# Mutating an antibody Fv against an Icd-like protein

The target is the host cell division inhibitor Icd-like protein from Gammaproteobacteria: MREQPPTRHRPTLYLVYATPLADGRTVKDTVAARDEDEAYQKARELYPRDRFAVTVYLQSADDD

The starting Fv, numbered sequentially along each chain (H: marks heavy-chain residues, L: light-chain residues, and target residues have no prefix): VH: QVQLKESGPGLVAPSQSLSITCTVSGFSLSRSEVSWIRQPPGKGLEWLGVILRQGEAVYNSAFLSRLSISKDNSKSQVFLKMNSLQTDDTAIYYCVRTKYIRLDVWGAGTTVTVSS VL: DVLMTQTPLSLPVSLGDQASISCRSSQSLVYKPGLNLLEWYLQKPGQSPQLLIYKASNRYSGVPDRFSGSGSGTDFTLKINRVEAEDLGLYYCFQTFTQPRTFGGGTKLEIK

Predicted starting complex, target first:
Amino acid sequence: MREQPPTRHRPTLYLVYATPLADGRTVKDTVAARDEDEAYQKARELYPRDRFAVTVYLQSADDD
Amino acid sequence: QVQLKESGPGLVAPSQSLSITCTVSGFSLSRSEVSWIRQPPGKGLEWLGVILRQGEAVYNSAFLSRLSISKDNSKSQVFLKMNSLQTDDTAIYYCVRTKYIRLDVWGAGTTVTVSS
Amino acid sequence: DVLMTQTPLSLPVSLGDQASISCRSSQSLVYKPGLNLLEWYLQKPGQSPQLLIYKASNRYSGVPDRFSGSGSGTDFTLKINRVEAEDLGLYYCFQTFTQPRTFGGGTKLEIK
């Protein structure tokens, strides 16, 4: 079976806000992910739930 | 359609605790953030904090010692609890859907008066 | 926390005037060139606030083109080209660059 190459896989950049639960200074980071769920997964590898509150922001988001 | 509705006690005595429930519809709390914002009479908006998609909360540092935000995803409810109320905590309290950090849908607010 | 300072506190205008509201932050809000995480909100009398501008200069859906946002870094401006009666109320800038998020003190746009 012949398959065309997959469509291009450009990483989507997410800004990661990681706020320590004990100290309120937010750390900003960036992860490349295919979607928001993967962005959270990658962020949690760096910022575990027992020490950080995490949110992500899609850098290229336009109007909804 | 997306809606948020705050339900609070109206009148609270000084030194008591405030509890407000925000009931949401038209979106999932398990995939969204909700912020709490208040406005004292004749004054500006104060950002109190946010409950994040995964259940952690981030607070305004001025309120950190007496403010708790939590949620129950299955009931579509977000909760605000504030201890040790004083008269200057009198305000309209809003819950607000937060999408990619924008405050895009606001509840109508609930007025809380702290008075003897 | 990032301190957001708005000027003026009160801006009296006549209908049809151009209005200009300033917001200054205690830290840069630039994530990258051209991306400033600063928003503007309007609270009309008796209403909840509504989003006008995000990313410093992008009008939110349904916002008339007489509203424009500009600025970068720590210095931002909201302009209203021809003020209408429905534009009267309280204007707030809001930074989303870092947690905790913070509002400016507000500017009241009112009739002279």

All structures and effects here come from computational prediction, and no binding has been measured.

## L:L37→F

L:L37→F is predicted to stabilize the complex. The leucine in CDR-L1 rests against Y57, whereas phenylalanine reaches both Y57 and L15. The larger ring probably covers more of this hydrophobic surface on the target's strands. This variant becomes the current lead.

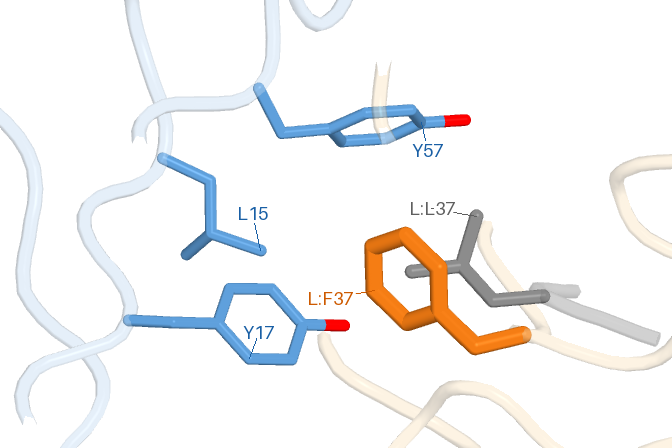
L:L37→F beside L15, Y17 and Y57, with the old side chain gray, the new one orange and target residues blue. Only one of the repeated predictions is pictured each time, with dashes for its possible hydrogen bonds; the description keeps to bonds found in a majority of the models.

## H:R102→N and L:F37→V

Together, H:R102→N and L:F37→V are strongly disfavored by the calculation. The CDR-H3 arginine donates a hydrogen bond to the D62 backbone, and the phenylalanine covers L15 and Y57. Neither replacement keeps a lasting contact. Both are probably too short, though their effects cannot be separated.

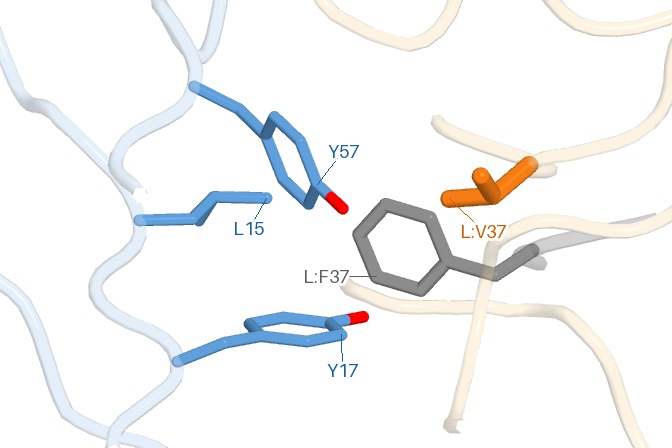
L:F37→V near L15, Y17 and Y57.

## L:R101→E

With L:R101→E, the modelled interaction gets weaker. This CDR-L3 arginine only grazes T55, and glutamate makes no stable contact. Elsewhere, H:Y100 loses its hold on E36 and L58, although new light-chain contacts appear. The charge reversal may therefore act indirectly, by disturbing neighboring loops.

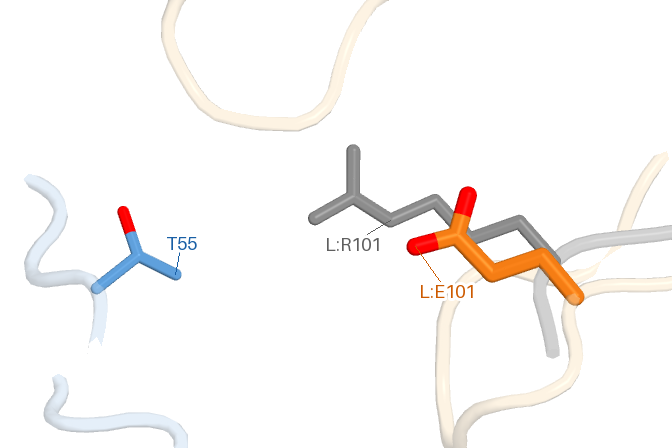
L:R101→E near T55.

## H:Y100→N and L:Q99→F

The calculation favors H:Y100→N combined with L:Q99→F. In CDR-H3, tyrosine's hydrogen bond to E36 and its packing against Y57, L58 and A61 give way to an asparagine hydrogen bond to the L58 backbone. In CDR-L3, a loosely engaged glutamine becomes a ring lying against Y17, T26 and T55.

H:E33 also gains a hydrogen bond to Y57. The new packing plausibly helps, but this variant cannot divide the credit. Both mutations enter the current lead.

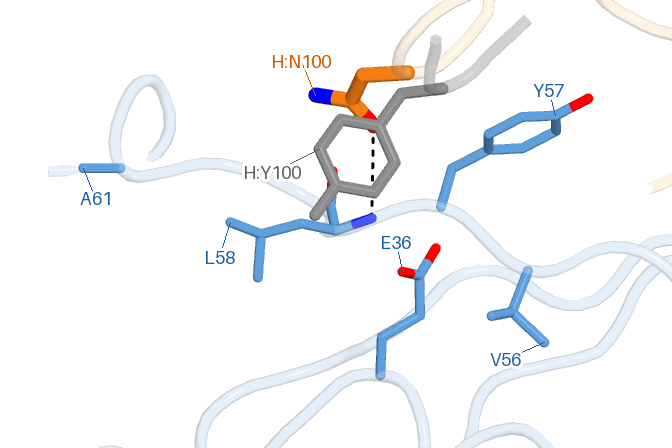
H:Y100→N among E36, V56, Y57, L58 and A61.

## H:E33→D

H:E33→D leaves the predicted stability about the same. The CDR-H1 glutamate hydrogen-bonds to T55 and Y57, while the shorter aspartate keeps only T55. H:N100 and L:F37 pick up packing against Y57, perhaps compensating. The current lead keeps glutamate.

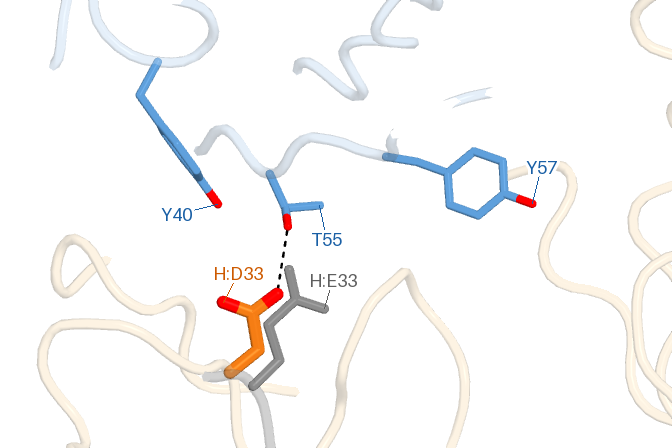
H:E33→D with Y40, T55 and Y57.

## L:F99→L and L:R101→K

Pairing L:F99→L with L:R101→K is predicted to destabilize the complex. Leucine merely brushes T19 and T26, where the ring packed against Y17, T26 and T55. Lysine keeps the positive charge but loses the hydrogen bond arginine makes to Y57 in the current lead. Both changes look conservative, yet either could be costly because shape matters too.

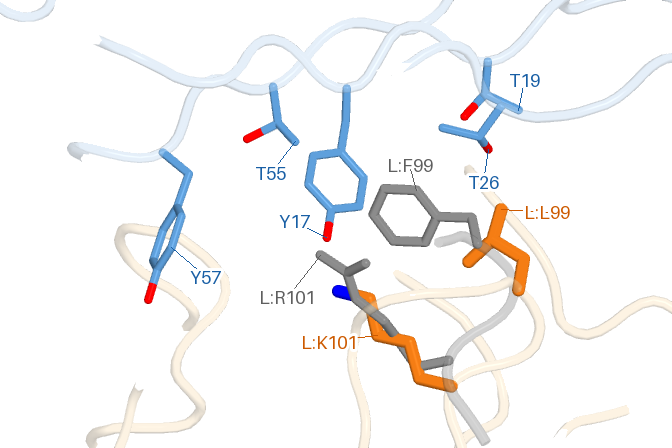
L:F99→L and L:R101→K with Y17, T19, T26, T55 and Y57.

## H:L52→F

The modelled interaction gets much weaker with H:L52→F. Both side chains lie against A53, V54 and T55, so the local contacts alone do not explain it. However, H:E33 and L:R101 lose their hydrogen bonds to Y57, and L:F99 leaves T55. The ring may be too bulky for this CDR-H2 position, displacing its neighbors.

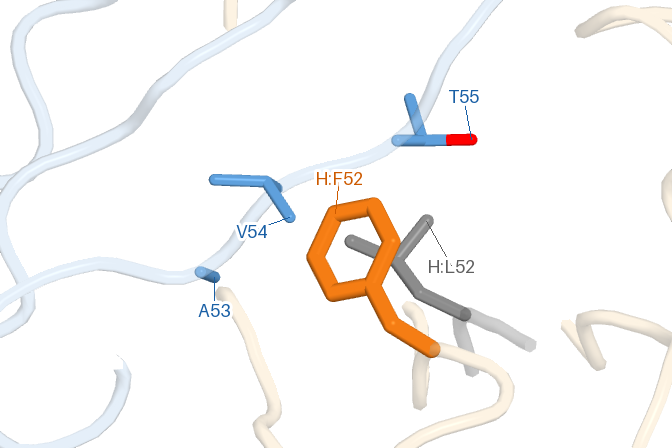
H:L52→F against A53, V54 and T55.

## L:F99→T

L:F99→T is disfavored by the calculation. Threonine forms a hydrogen bond to T26 but gives up the packing against Y17, T26 and T55. Since this mutation stands alone, it shows that phenylalanine is preferred here, probably for its broad nonpolar face.

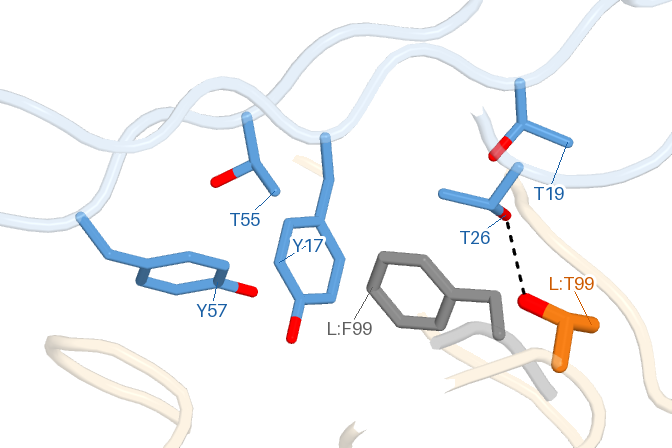
L:F99→T with Y17, T19, T26, T55 and Y57.

## H:Q54→Y and L:P33→D

H:Q54→Y with L:P33→D makes little difference to the modelled interaction. In CDR-H2, tyrosine stays against Y40 but trades glutamine's hydrogen bond to R44 for one to D37. In CDR-L1, aspartate bonds to Q59, where proline had no lasting contact. Gains and losses may cancel, and neither mutation is kept.

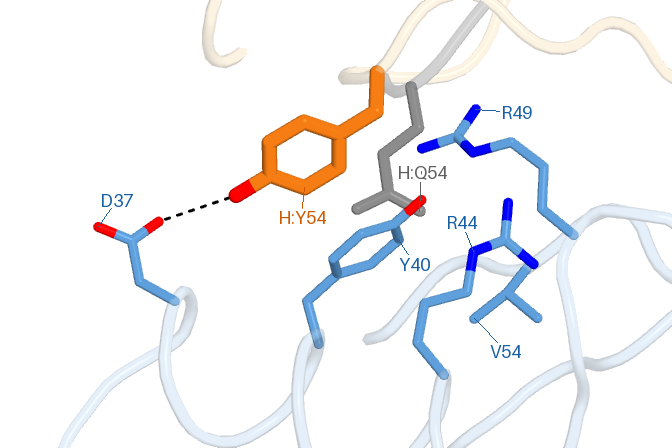
H:Q54→Y with D37, Y40, R44, R49 and V54.

## H:E33→Q

H:E33→Q is predicted to destabilize the complex severely. Glutamate bonds to T55 and Y57, but with glutamine the Fv cannot be placed reliably, so no new contacts can be described. The side chains are nearly equal in size, which suggests that the carboxylate itself matters.

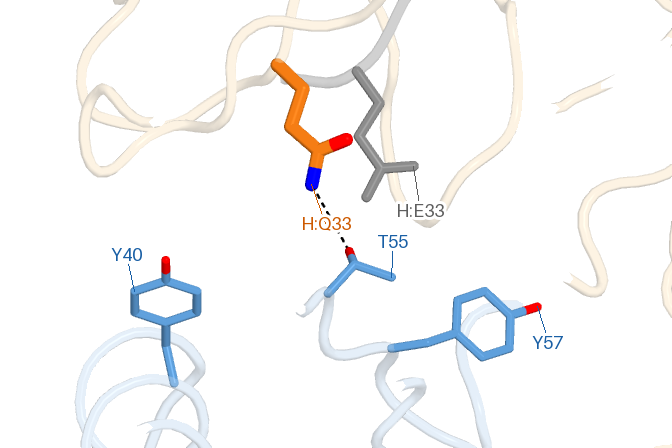
The H:E33→Q position with Y40, T55 and Y57.

## H:E33→N and L:N58→Y

The calculation strongly disfavors H:E33→N together with L:N58→Y. Again, no trustworthy binding arrangement emerges. L:N58, in CDR-L2, only skims D62 in the current lead, whereas H:E33 holds T55 and Y57. Losing the acid is the likelier cause, although the tyrosine may contribute.

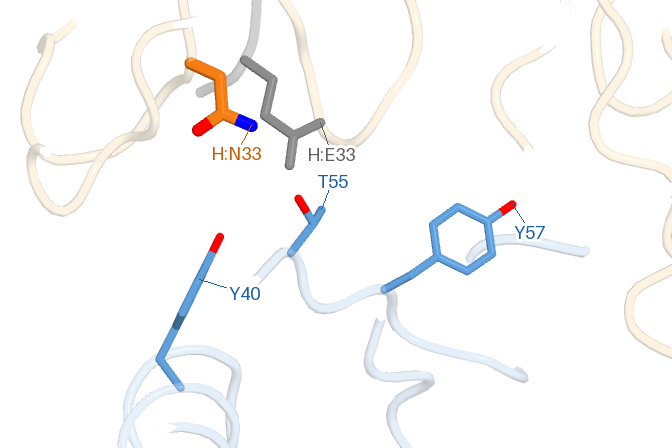
The H:E33→N position with Y40, T55 and Y57.

## L:T96→I

L:T96→I is essentially neutral in the calculation. This CDR-L3 residue hydrogen-bonds to Y17 through its own backbone, and isoleucine does the same. That probably explains why the side chain can change without consequence. The current lead retains threonine.

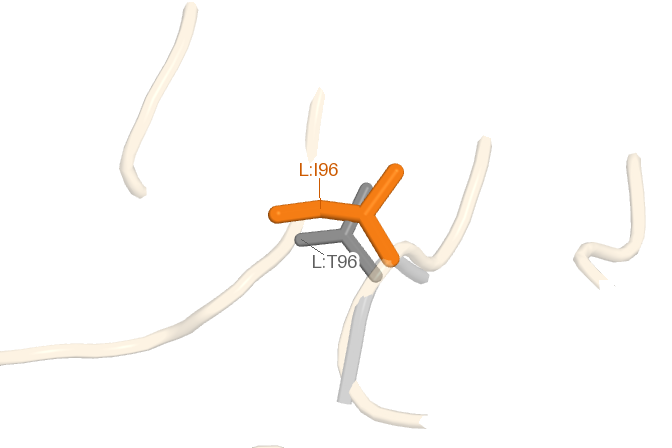
L:T96→I, with no target residue close enough to be drawn.

## H:E33→D and H:I101→A

With H:E33→D and H:I101→A, the modelled interaction gets stronger. Aspartate again keeps the bond to T55 and drops the one to Y57, while alanine, like isoleucine, packs against Y57. Nearby, H:K99 gains a salt bridge to E36, H:R53 packs against E36, and H:N100 meets Y57.

Because H:E33→D alone was neutral, the gain points to alanine, by itself or in concert with aspartate. A smaller side chain may let CDR-H3 settle more closely. Both mutations join the current lead.

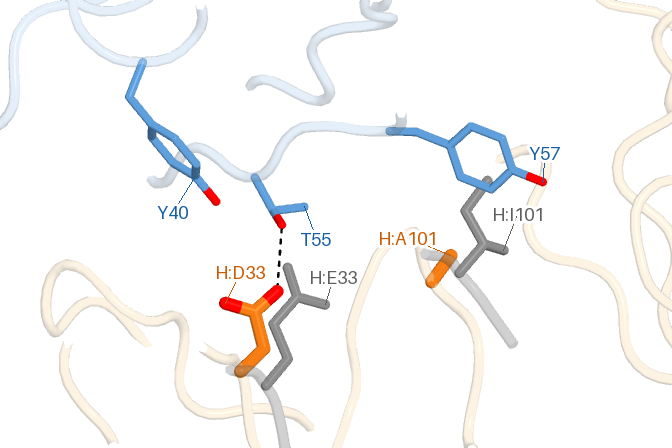
H:E33→D and H:I101→A with Y40, T55 and Y57.

## H:L52→F and H:Q54→Y

Introducing H:L52→F and H:Q54→Y is predicted to destabilize the complex. Phenylalanine keeps V54 and T55 but loses A53. Tyrosine lies against Y40 and T55 and bonds to E36, abandoning glutamine's links to R44 and R49. The Fv shifts, breaking the H:R31–D37 salt bridge and the H:D33–T55 hydrogen bond. The added bulk probably crowds CDR-H2.

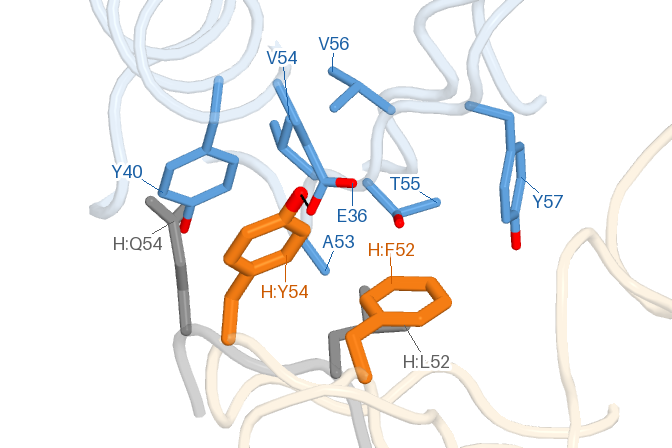
H:L52→F and H:Q54→Y with E36, Y40, A53, V54 and T55.

## H:R53→K and H:E56→D

H:R53→K plus H:E56→D makes the modelled interaction far weaker, although both charges are preserved. Lysine loses arginine's salt bridges to E36 and D37 and its packing against Y40, bonding instead to the V56 backbone. Aspartate still pairs with R44 and R49 but no longer touches L21.

The Fv moves, and H:R31 and H:D33 again lose their partners. Reach and geometry appear to matter here, though neither mutation can be blamed individually.

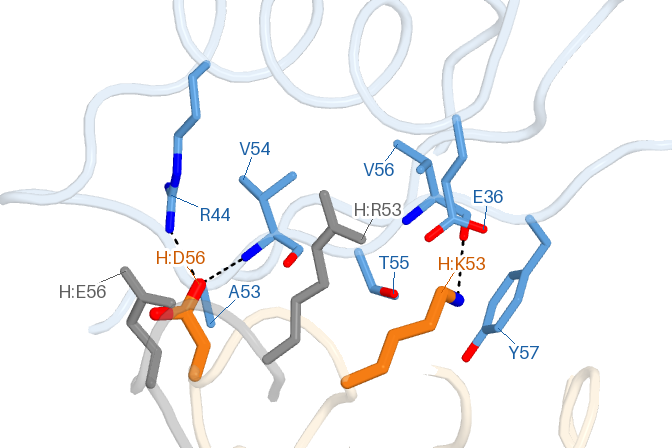
H:R53→K and H:E56→D with E36, R44, A53, V54 and V56.

## H:Q54→Y

On its own, H:Q54→Y is strongly disfavored by the calculation. Glutamine's hydrogen bonds to R44 and R49 disappear, while tyrosine bonds to E36 and packs against D37 and Y40. The Fv shifts, separating H:R31 from D37, H:D33 from T55 and H:L52 from A53.

The same tyrosine was tolerated in an earlier lead alongside L:P33→D, so its cost seems to depend on the surrounding residues.

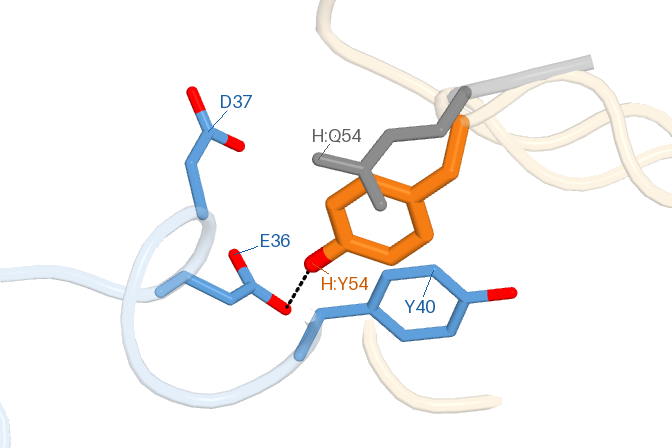
H:Q54→Y with E36, D37 and Y40, the previous binder superimposed on the new pose.

## The resulting design

The best design overall carries H:E33→D, H:Y100→N, H:I101→A, L:L37→F and L:Q99→F. The calculation favors it over the start by a large margin and models its interface with confidence.

Its sequence: VH: QVQLKESGPGLVAPSQSLSITCTVSGFSLSRSDVSWIRQPPGKGLEWLGVILRQGEAVYNSAFLSRLSISKDNSKSQVFLKMNSLQTDDTAIYYCVRTKNARLDVWGAGTTVTVSS VL: DVLMTQTPLSLPVSLGDQASISCRSSQSLVYKPGLNFLEWYLQKPGQSPQLLIYKASNRYSGVPDRFSGSGSGTDFTLKINRVEAEDLGLYYCFQTFTFPRTFGGGTKLEIK

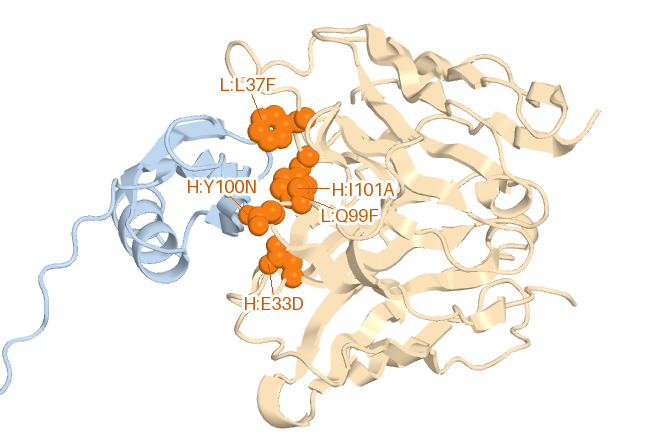
The final complex, with the target pale blue, the binder pale orange and side chains that differ from the start as orange spheres.

## What this target wants from a binder

Against the target's strands, the predictions favor aromatic packing from the light chain: L:F37 over L15 and Y57, and L:F99 over Y17, T26 and T55. The heavy chain fares better with more compact residues, namely H:L52 against A53 to T55 and H:A101 against Y57, the latter tested only with H:D33. H:N100 supplies a bond to the L58 backbone, though its contribution was never isolated.

The favored polar arrangement has an acid at heavy-chain position 33, facing T55. H:R31, H:R53 and H:K99 meet the acidic helix residues E36 and D37, while H:Q54 and H:E56 engage R44 and R49. L:T96 contributes through its backbone and tolerates isoleucine.

The predictions argue against replacing the H:D33 acid with an amide, placing rings at H:L52 or H:Q54 in this design, shrinking L:F99, or reversing the charge of L:R101. Even charge-preserving swaps deserve caution, as exchanging H:R53 and H:E56 together shows.